Mutations of a nanobody against an HxlR-type domain from Bacilli

The target is an HTH hxlR-type domain-containing protein from Bacilli, and the sequence below may be one domain of it. Proteins of this family are typically DNA-binding transcription regulators. The binder is a nanobody of 120 residues. Every structure and every outcome described here is calculated, not measured at the bench, so whether any of these designs binds in reality is unknown.

Target sequence: MKELTIADTENFEIQSCRIEDGLEVLSGKWKLKILMQIFKNPTIRFSVLQKAIPGITQKMLTKNLRELEAEELIERRVYPTIPPKVEYALTEHGKELAPILDQLHYFGLKHRSYLEQKVNQKNG
Starting design: QVQLVESGGGLVQAGGSLRLSCAASGSDFIIYGMGWYRQAPGKQREVVATSGWFGSTNYADSVKGRFTISRDNDKNTVDLQMNNLKPEDTADYYCRAEAYSPRRGVYAYWGQGTQVTVSS

Backbone model:
């Protein structure tokens, strides 16, 4: 292991704040749910996305898509058909979330399994 | 509970291609990870390629650029496209699935393997 210098120690707060930057792009009620749908369907129309997320309104979906696009995690693709076809896809930067999301998914399943085993042992 | 059905192995000339396929079946489980492993005679089983639910992939260095893993989460299948095959790719290839069920928790299943032989 590489030893931390005094400068590394004094800059730890900046690195901790960068963890919050990562969590922020997934924050709120809707962003993670939207990203999960786009990961599942790599090119997806607005109406399909809205139907896939129970309870989201058109206004909420529009706002969250704009925020995700502003972070360059997704891109809006417009095809010159009549009427115009609009789809959303992950950017290459957005695809870097895949291993992070896979590890969170794995931990979530392990955590659920851990808690369920404690309930079963208590009742047994 | 989870059964893995492998297909696609066989004999091929060096420089050729094969496509391996694995389908998971059963009930009361969520498969979150799938992949391909291989074991050559006298060697330890090694990872070839893995795919997570969200599409993260990892490849052994020896197969990067030649092998492509792809996954269909709706069908619980994982395929391995093997191009530009070399004699050193000769091995038994095993499908592995990482699964969750409420009763058993997190666990892994293995297929029975399919032989790939690459002749020069």
């Amino acid at each position: 292991m590489k030893e931390l210098t005094i400068a590394d120690t004094e800059n730890f707060e900046i690195q901790s704040c960068r963890i919050e930057d990562g969590l922020e792009v997934l924050s709120g009620k809707w962003k993670l749910k939207i990203l999960m749908q786009i990961f599942k369907n790599p090119t997806i129309r607005f109406s399909v996305l809205q139907k896939a997320i129970p309870g989201i309104t058109q206004k909420m979906l529009t706002k969250n898509l704009r925020e995700l696009e502003a972070e360059e995690l997704i891109e809006r693709r417009v095809y010159p058909t009549i009427p115009p076809k609009v789809e959303y896809a992950l950017t290459e930067h957005g695809k870097e979330l895949a291993p992070i999301l896979d590890q969170l998914h794995y931990f979530g399943l392990k955590h659920r399994s851990y808690l369920e085993q404690k309930v079963n042992q208590k009742n047994g | 509970q989870v059964q893995l059905v492998e297909s696609g192995g066989g004999l091929v000339q060096a420089g050729g291609s094969l496509r391996l396929s694995c389908a998971a079946s059963g009930s009361d489980f969520i498969i979150y990870g799938m992949g391909w492993y291989r074991q050559a005679p006298g060697k330890q089983r090694e990872v070839v390629a893995t795919s997570g639910w969200f599409g993260s992939t990892n490849y052994a260095d020896s197969v990067k650029g030649r092998f492509t893993i792809s996954r269909d989460n709706d069908k619980n299948t994982v395929d391995l496209q093997m191009n530009n095959l070399k004699p050193e790719d000769t091995a038994d290839y095993y499908c592995r699935a990482e699964a969750y069920s409420p009763r058993r928790g997190v666990y892994a299943y293995w297929g029975q393997g399919t032989q790939v032989t690459v002749s020069s």

Residues are numbered sequentially along each chain as shown, not by an antibody scheme. The starting design is modelled against helical parts of the target, with contacts running from Met36 to Lys40 and from Ala98 to Glu116. In CDR1, Tyr32 lies against target His105, Tyr106 and Leu109. In CDR2, Phe54 sits among Met36, Phe39, Ala98, Leu101, Asp102 and His105, while Ser56 rests on Pro99 and its side chain hydrogen-bonds to Asp102. The backbones of Trp53, Phe54 and Ser56 also hydrogen-bond to Asp102. In CDR3, Tyr100 covers Leu109 and Arg112 and hydrogen-bonds to Glu116, and Val106 covers Leu109 and Lys110. This design is the first reference. Each trial is compared with the reference of the moment, which is replaced only when a variant outperforms it.

1. The first trial makes the CDR3 mutation Pro102 to Ser. Computed binding is essentially unchanged, and the reference stays. Pro102 only grazes target Glu116, and Ser102 does the same. With so little contact at stake, a neutral result is unsurprising.

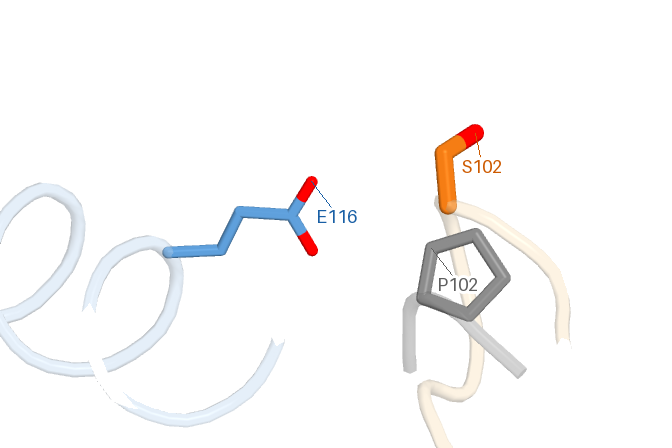
Pro102 to Ser, with the old side chain in gray, the new one in orange and target Glu116 in blue. In every panel, a dashed line is a polar contact in that particular model; only those that persist from model to model count as bonds in the text.

2. This trial makes the CDR3 mutation Val106 to Met. The variant outperforms the reference in silico and becomes the new reference. Val106 covers target Leu109 and Lys110; Met106 keeps both and adds Tyr106. The likely reason is that the longer nonpolar side chain covers more of this surface.

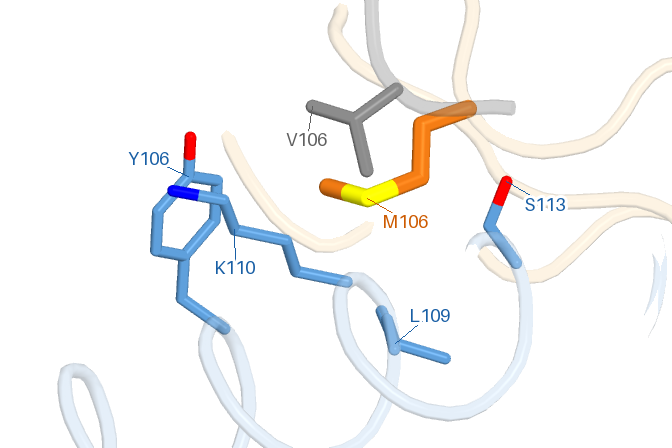
Val106 to Met, with target Tyr106, Leu109, Lys110 and Ser113.

3. Here the CDR2 mutation is Trp53 to Phe. Computed binding goes down, and the mutation is not kept. Trp53 lies against target Lys40, and its backbone hydrogen-bonds to Asp102. Phe53 keeps the backbone bond but loses Lys40, and the binder's Met106 also loses its contact with Lys110. The smaller ring probably cannot cover as much of the target.

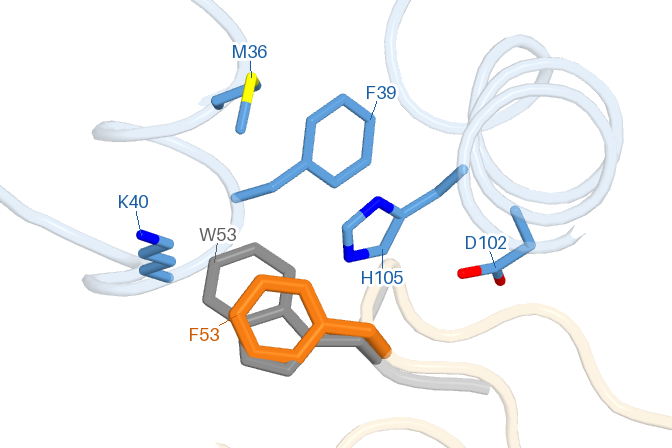
Trp53 to Phe, with target Met36, Phe39, Lys40, Asp102 and His105.

4. In CDR1, the mutation is Phe29 to Ser. The predicted effect is positive, and Ser29 is carried forward in the new reference. Neither side chain has a steady contact with the target. The one recorded gain is nearby, where the binder's Ile30 now rests on target Leu109. That may contribute, but the contacts do not show why replacing Phe29 brings it about.

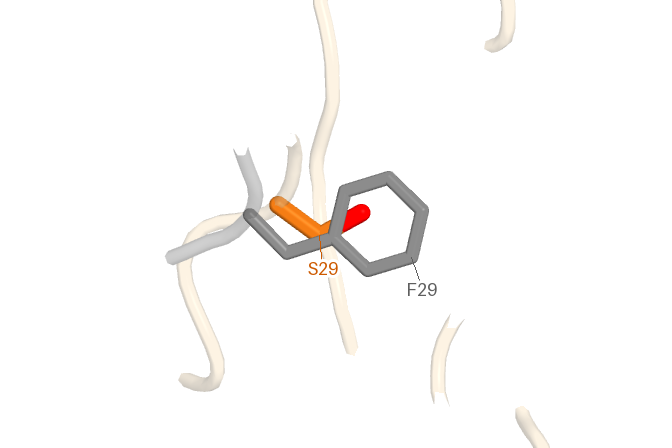
Phe29 to Ser, with no target residue close enough to be drawn.

5. Two mutations are made together, Tyr32 to Trp in CDR1 and Gly105 to Gln in CDR3. The pair is expected to reduce affinity strongly, and the reference stands. Tyr32 lies against target Tyr106 and Leu109, whereas Trp32 lies against His105 instead. Gly105 grazes Ser113, and Gln105 has no steady contact. Glu98 of the binder gains a hydrogen bond to Tyr106, but Ile30 loses Leu109, Phe54 loses His105 and Tyr100 loses Arg112. Binder Arg104 also comes near target Arg112, where like charges should repel. The trial cannot say which mutation is responsible.

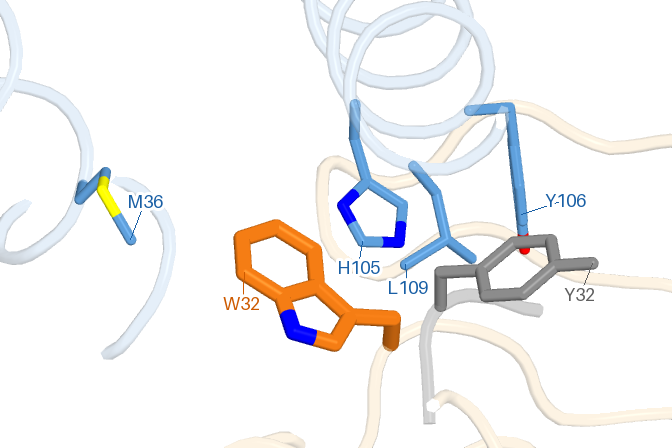
Tyr32 to Trp, with target Met36, His105, Tyr106 and Leu109.

6. The CDR2 mutation Ser56 to Asp is tried alone. It far underperforms the reference in silico and is dropped. Asp56 still rests on target Pro99 and Asp102, and its backbone hydrogen bond to Asp102 survives. The side-chain hydrogen bond is lost, however, and a negative charge now sits close to the negative Asp102. Repulsion between the two is the probable cause.

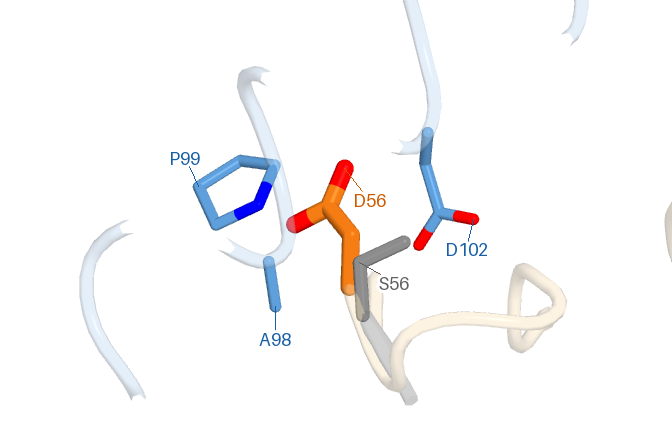
Ser56 to Asp, with target Ala98, Pro99 and Asp102.

7. This trial combines Phe54 to Asn in CDR2 with Arg103 to Met in CDR3. Computed binding falls a long way, and neither mutation is kept. In the reference, Phe54 sits among target Met36, Phe39, Ala98, Leu101, Asp102 and His105, while Arg103 has no steady contact. The variant has no reliable modelled placement, so its new contacts cannot be described. Putting a small polar side chain in a largely nonpolar site may be the main fault, though the pairing leaves this unproven.

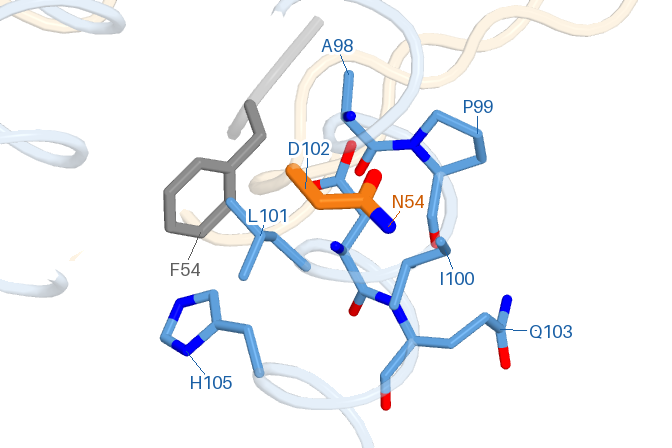
Phe54 to Asn, laid onto the earlier design's pose, with target Ala98 to Gln103 and His105.

8. Ser56 to Gly in CDR2 is paired with Met106 to Val in CDR3. The predicted effect is strongly negative, and the reference does not change. Ser56 supplies a side-chain hydrogen bond to target Asp102, which glycine cannot make. Met106 covers Tyr106, Leu109 and Lys110, and valine is shorter. Both changes could cost binding, but their shares cannot be separated, and the model does not settle on a dependable pose.

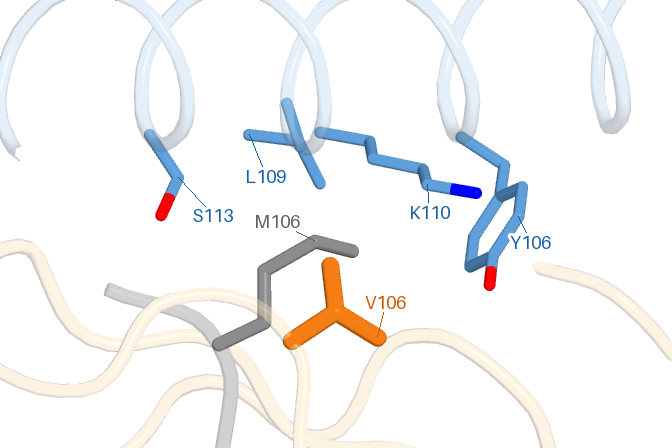
Met106 to Val, with target Tyr106, Leu109, Lys110 and Ser113.

9. Phe54 to Leu is now tested by itself in CDR2. The variant underperforms by a wide margin in silico and is set aside. Leucine is nonpolar like phenylalanine, but smaller and without an aromatic ring. This suggests that greasiness alone is not enough among Met36, Phe39, Ala98, Leu101, Asp102 and His105 of the target. The variant's pose is too uncertain to show which contacts remain.

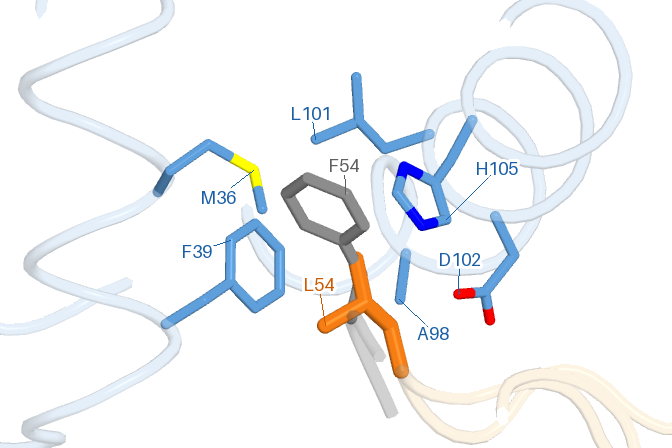
Phe54 to Leu, with target Met36, Phe39, Ala98, Leu101, Asp102 and His105.

10. The CDR2 mutation is Gly52 to Ala. It is expected to reduce affinity greatly, and Gly52 is retained. Gly52 only skims target Asp102, while Ala52 presses against it. Elsewhere, the binder's Ile30 loses Leu109. The added methyl group may crowd a tight spot, since the new contact brings no predicted benefit.

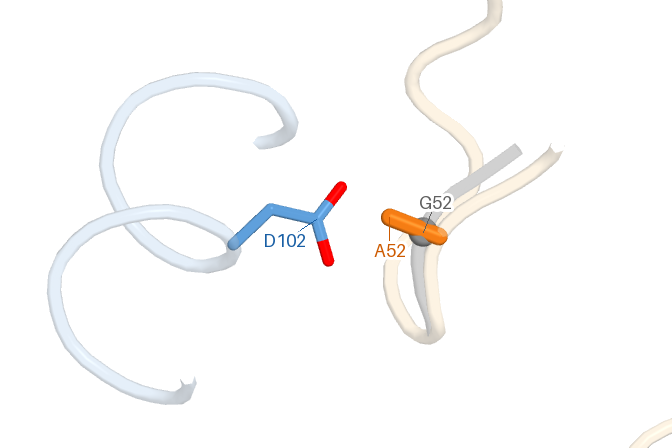
Gly52 to Ala, with target Asp102.

11. In CDR3, Met106 to Tyr is tried. Computed binding drops sharply, and methionine stays in the reference. Met106 covers target Tyr106, Leu109 and Lys110 with a flexible, nonpolar chain. Tyrosine is bulkier, more rigid and carries a polar hydroxyl, so it may fit poorly here. No trustworthy pose is available to confirm this.

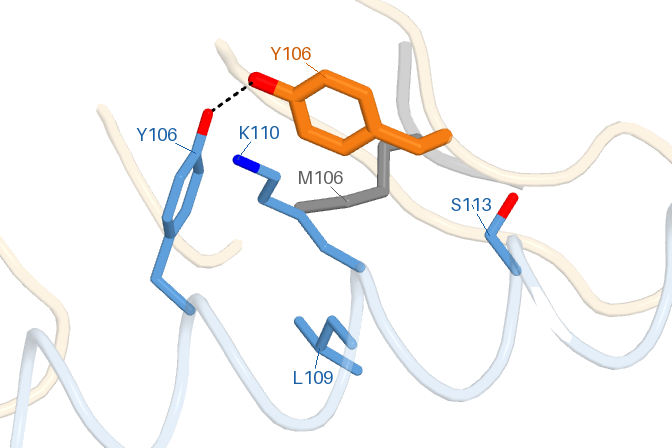
Met106 to Tyr, with target Tyr106, Leu109, Lys110 and Ser113.

12. Neighbouring CDR2 residues change together, Trp53 to Lys and Phe54 to Asp. The pair far underperforms in silico, and the reference remains. Trp53 lies against target Lys40, and Phe54 fills the mostly nonpolar site around Met36, Phe39 and Leu101. Two aromatic rings give way to two charged side chains, which probably suit these surfaces badly. The pose is unreliable, and the loss cannot be divided between the two.

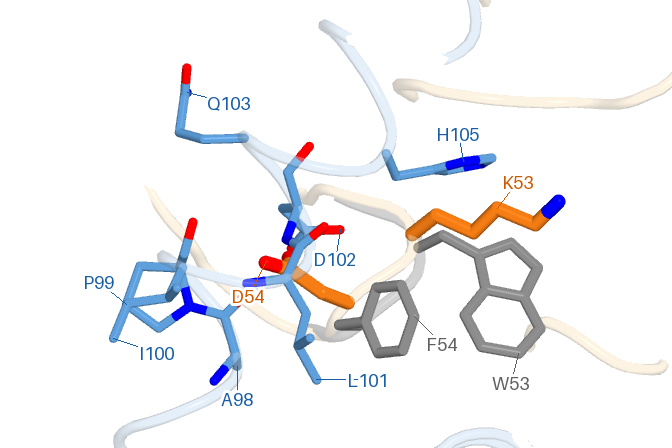
Phe54 to Asp and Trp53 to Lys, laid onto the earlier design's pose, with target Ala98 to Gln103 and His105.

13. This trial joins Gly33 to Arg in CDR1 with Arg103 to Ser in CDR3. Together they are expected to enhance affinity, and both enter the new reference. None of the old or new side chains has a steady target contact, and the binder's Phe54 even loses His105. The contacts therefore do not explain the gain, nor show which mutation brings it.

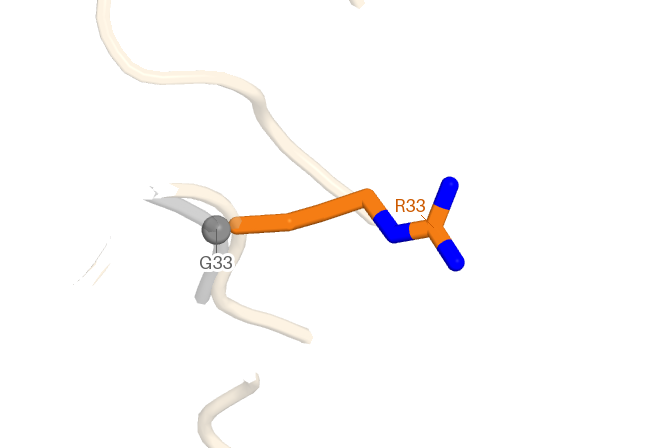
Gly33 to Arg, with no target residue close enough to be drawn.

14. Tyr100 to Glu is the CDR3 mutation here. The predicted effect is negative and large, so Tyr100 is kept. Tyr100 covers target Leu109, Arg112 and Ser113 and hydrogen-bonds to Glu116. Glu100 forms a salt bridge with Arg112, and Phe54 regains His105, but the other contacts of Tyr100 disappear. One charge pair apparently does not repay the loss of the aromatic ring and its hydrogen bond.

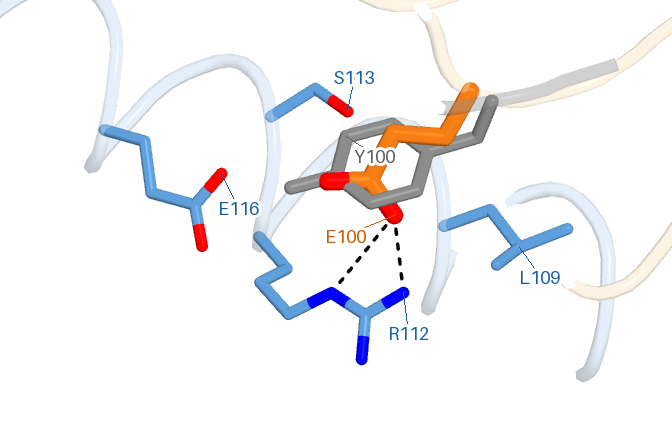
Tyr100 to Glu, with target Leu109, Arg112, Ser113 and Glu116.

15. Gly52 is mutated again, this time to His. Computed binding goes down, and the reference is unchanged. His52 presses on target Asp102, which Gly52 merely skims. As with alanine, a side chain here gains contact without predicted benefit, perhaps through crowding. Size alone does not explain why the smaller alanine fares worse.

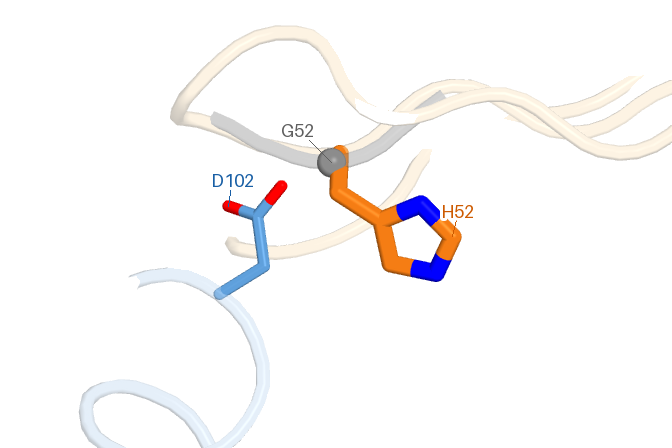
Gly52 to His, with target Asp102.

16. Trp53 to Phe returns in CDR2, now alongside Ser103 to Arg in CDR3. The combination underperforms the reference in silico and is not adopted. Trp53 lies against target Lys40 and His105; Phe53 loses both and keeps only the backbone hydrogen bond to Asp102. Phe54 gains His105, while residue 103 has no steady contact either way. The smaller ring at 53 is a plausible cause, in line with trial 3, but a share from Arg103 cannot be excluded.

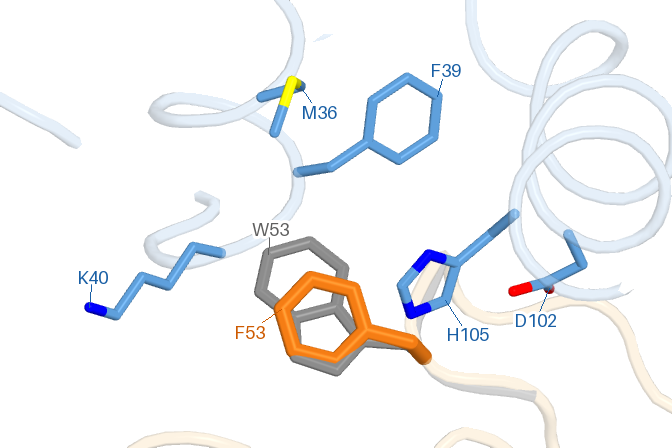
Trp53 to Phe, with target Met36, Phe39, Lys40, Asp102 and His105.

17. The CDR2 mutation Gly55 to Asn is tried alone. It performs about as well as the reference, which therefore stays. Gly55 lightly touches target Ala98 and Asp102, and Asn55 adds only a light touch on Phe39. Such marginal contact fits the lack of any clear change.

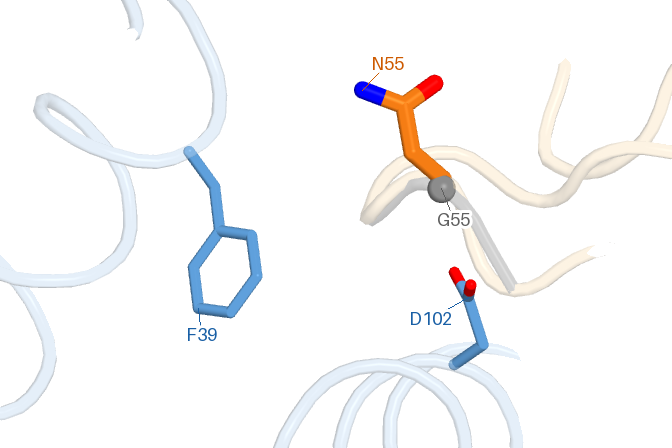
Gly55 to Asn, with target Phe39 and Asp102.

The best design overall is the reference set in trial 13. It carries Phe29 to Ser, Gly33 to Arg, Arg103 to Ser and Val106 to Met, and its computed binding is far better than that of the starting design.

Final design: QVQLVESGGGLVQAGGSLRLSCAASGSDSIIYRMGWYRQAPGKQREVVATSGWFGSTNYADSVKGRFTISRDNDKNTVDLQMNNLKPEDTADYYCRAEAYSPSRGMYAYWGQGTQVTVSS

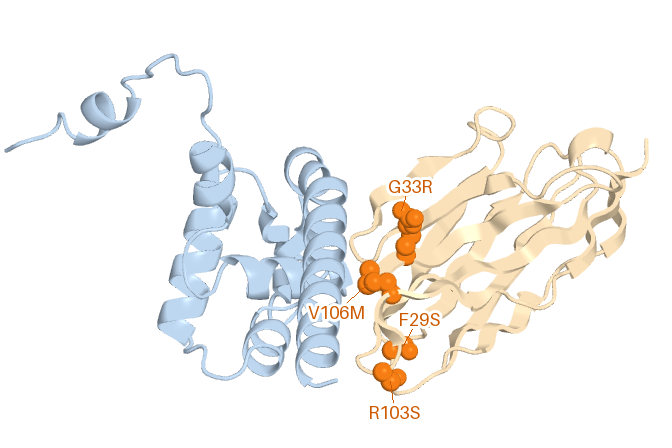
The whole final complex, with the target in pale blue, the binder in pale orange and the side chains that differ from the start as orange spheres.

What this target wants from a binder, as far as the predictions go, is a set of well-filled contacts along its helices. Position 54 carries much of the interface and favors phenylalanine: leucine alone fares far worse, and asparagine and aspartate do too, though each came with a second mutation. Position 53 favors tryptophan, whose broad ring reaches Lys40 and His105. At 56, serine suits Asp102 because it can hydrogen-bond without adding negative charge; aspartate is best avoided, and glycine is doubtful. Position 100 favors tyrosine, which combines aromatic cover over Leu109 with a hydrogen bond to Glu116.

Position 106 favors a long, flexible, nonpolar side chain. Methionine outperforms valine, and tyrosine does poorly. Position 52 is best left as glycine, since both alanine and histidine lower computed binding. Tyr32 is the safer choice at its position, although tryptophan was tried only with a second mutation. Positions 55 and 102 tolerate the single changes tried. The predicted gains from Ser29 and from the pair Arg33 and Ser103 are worth keeping, but they come without direct target contacts and offer no clear chemical rule.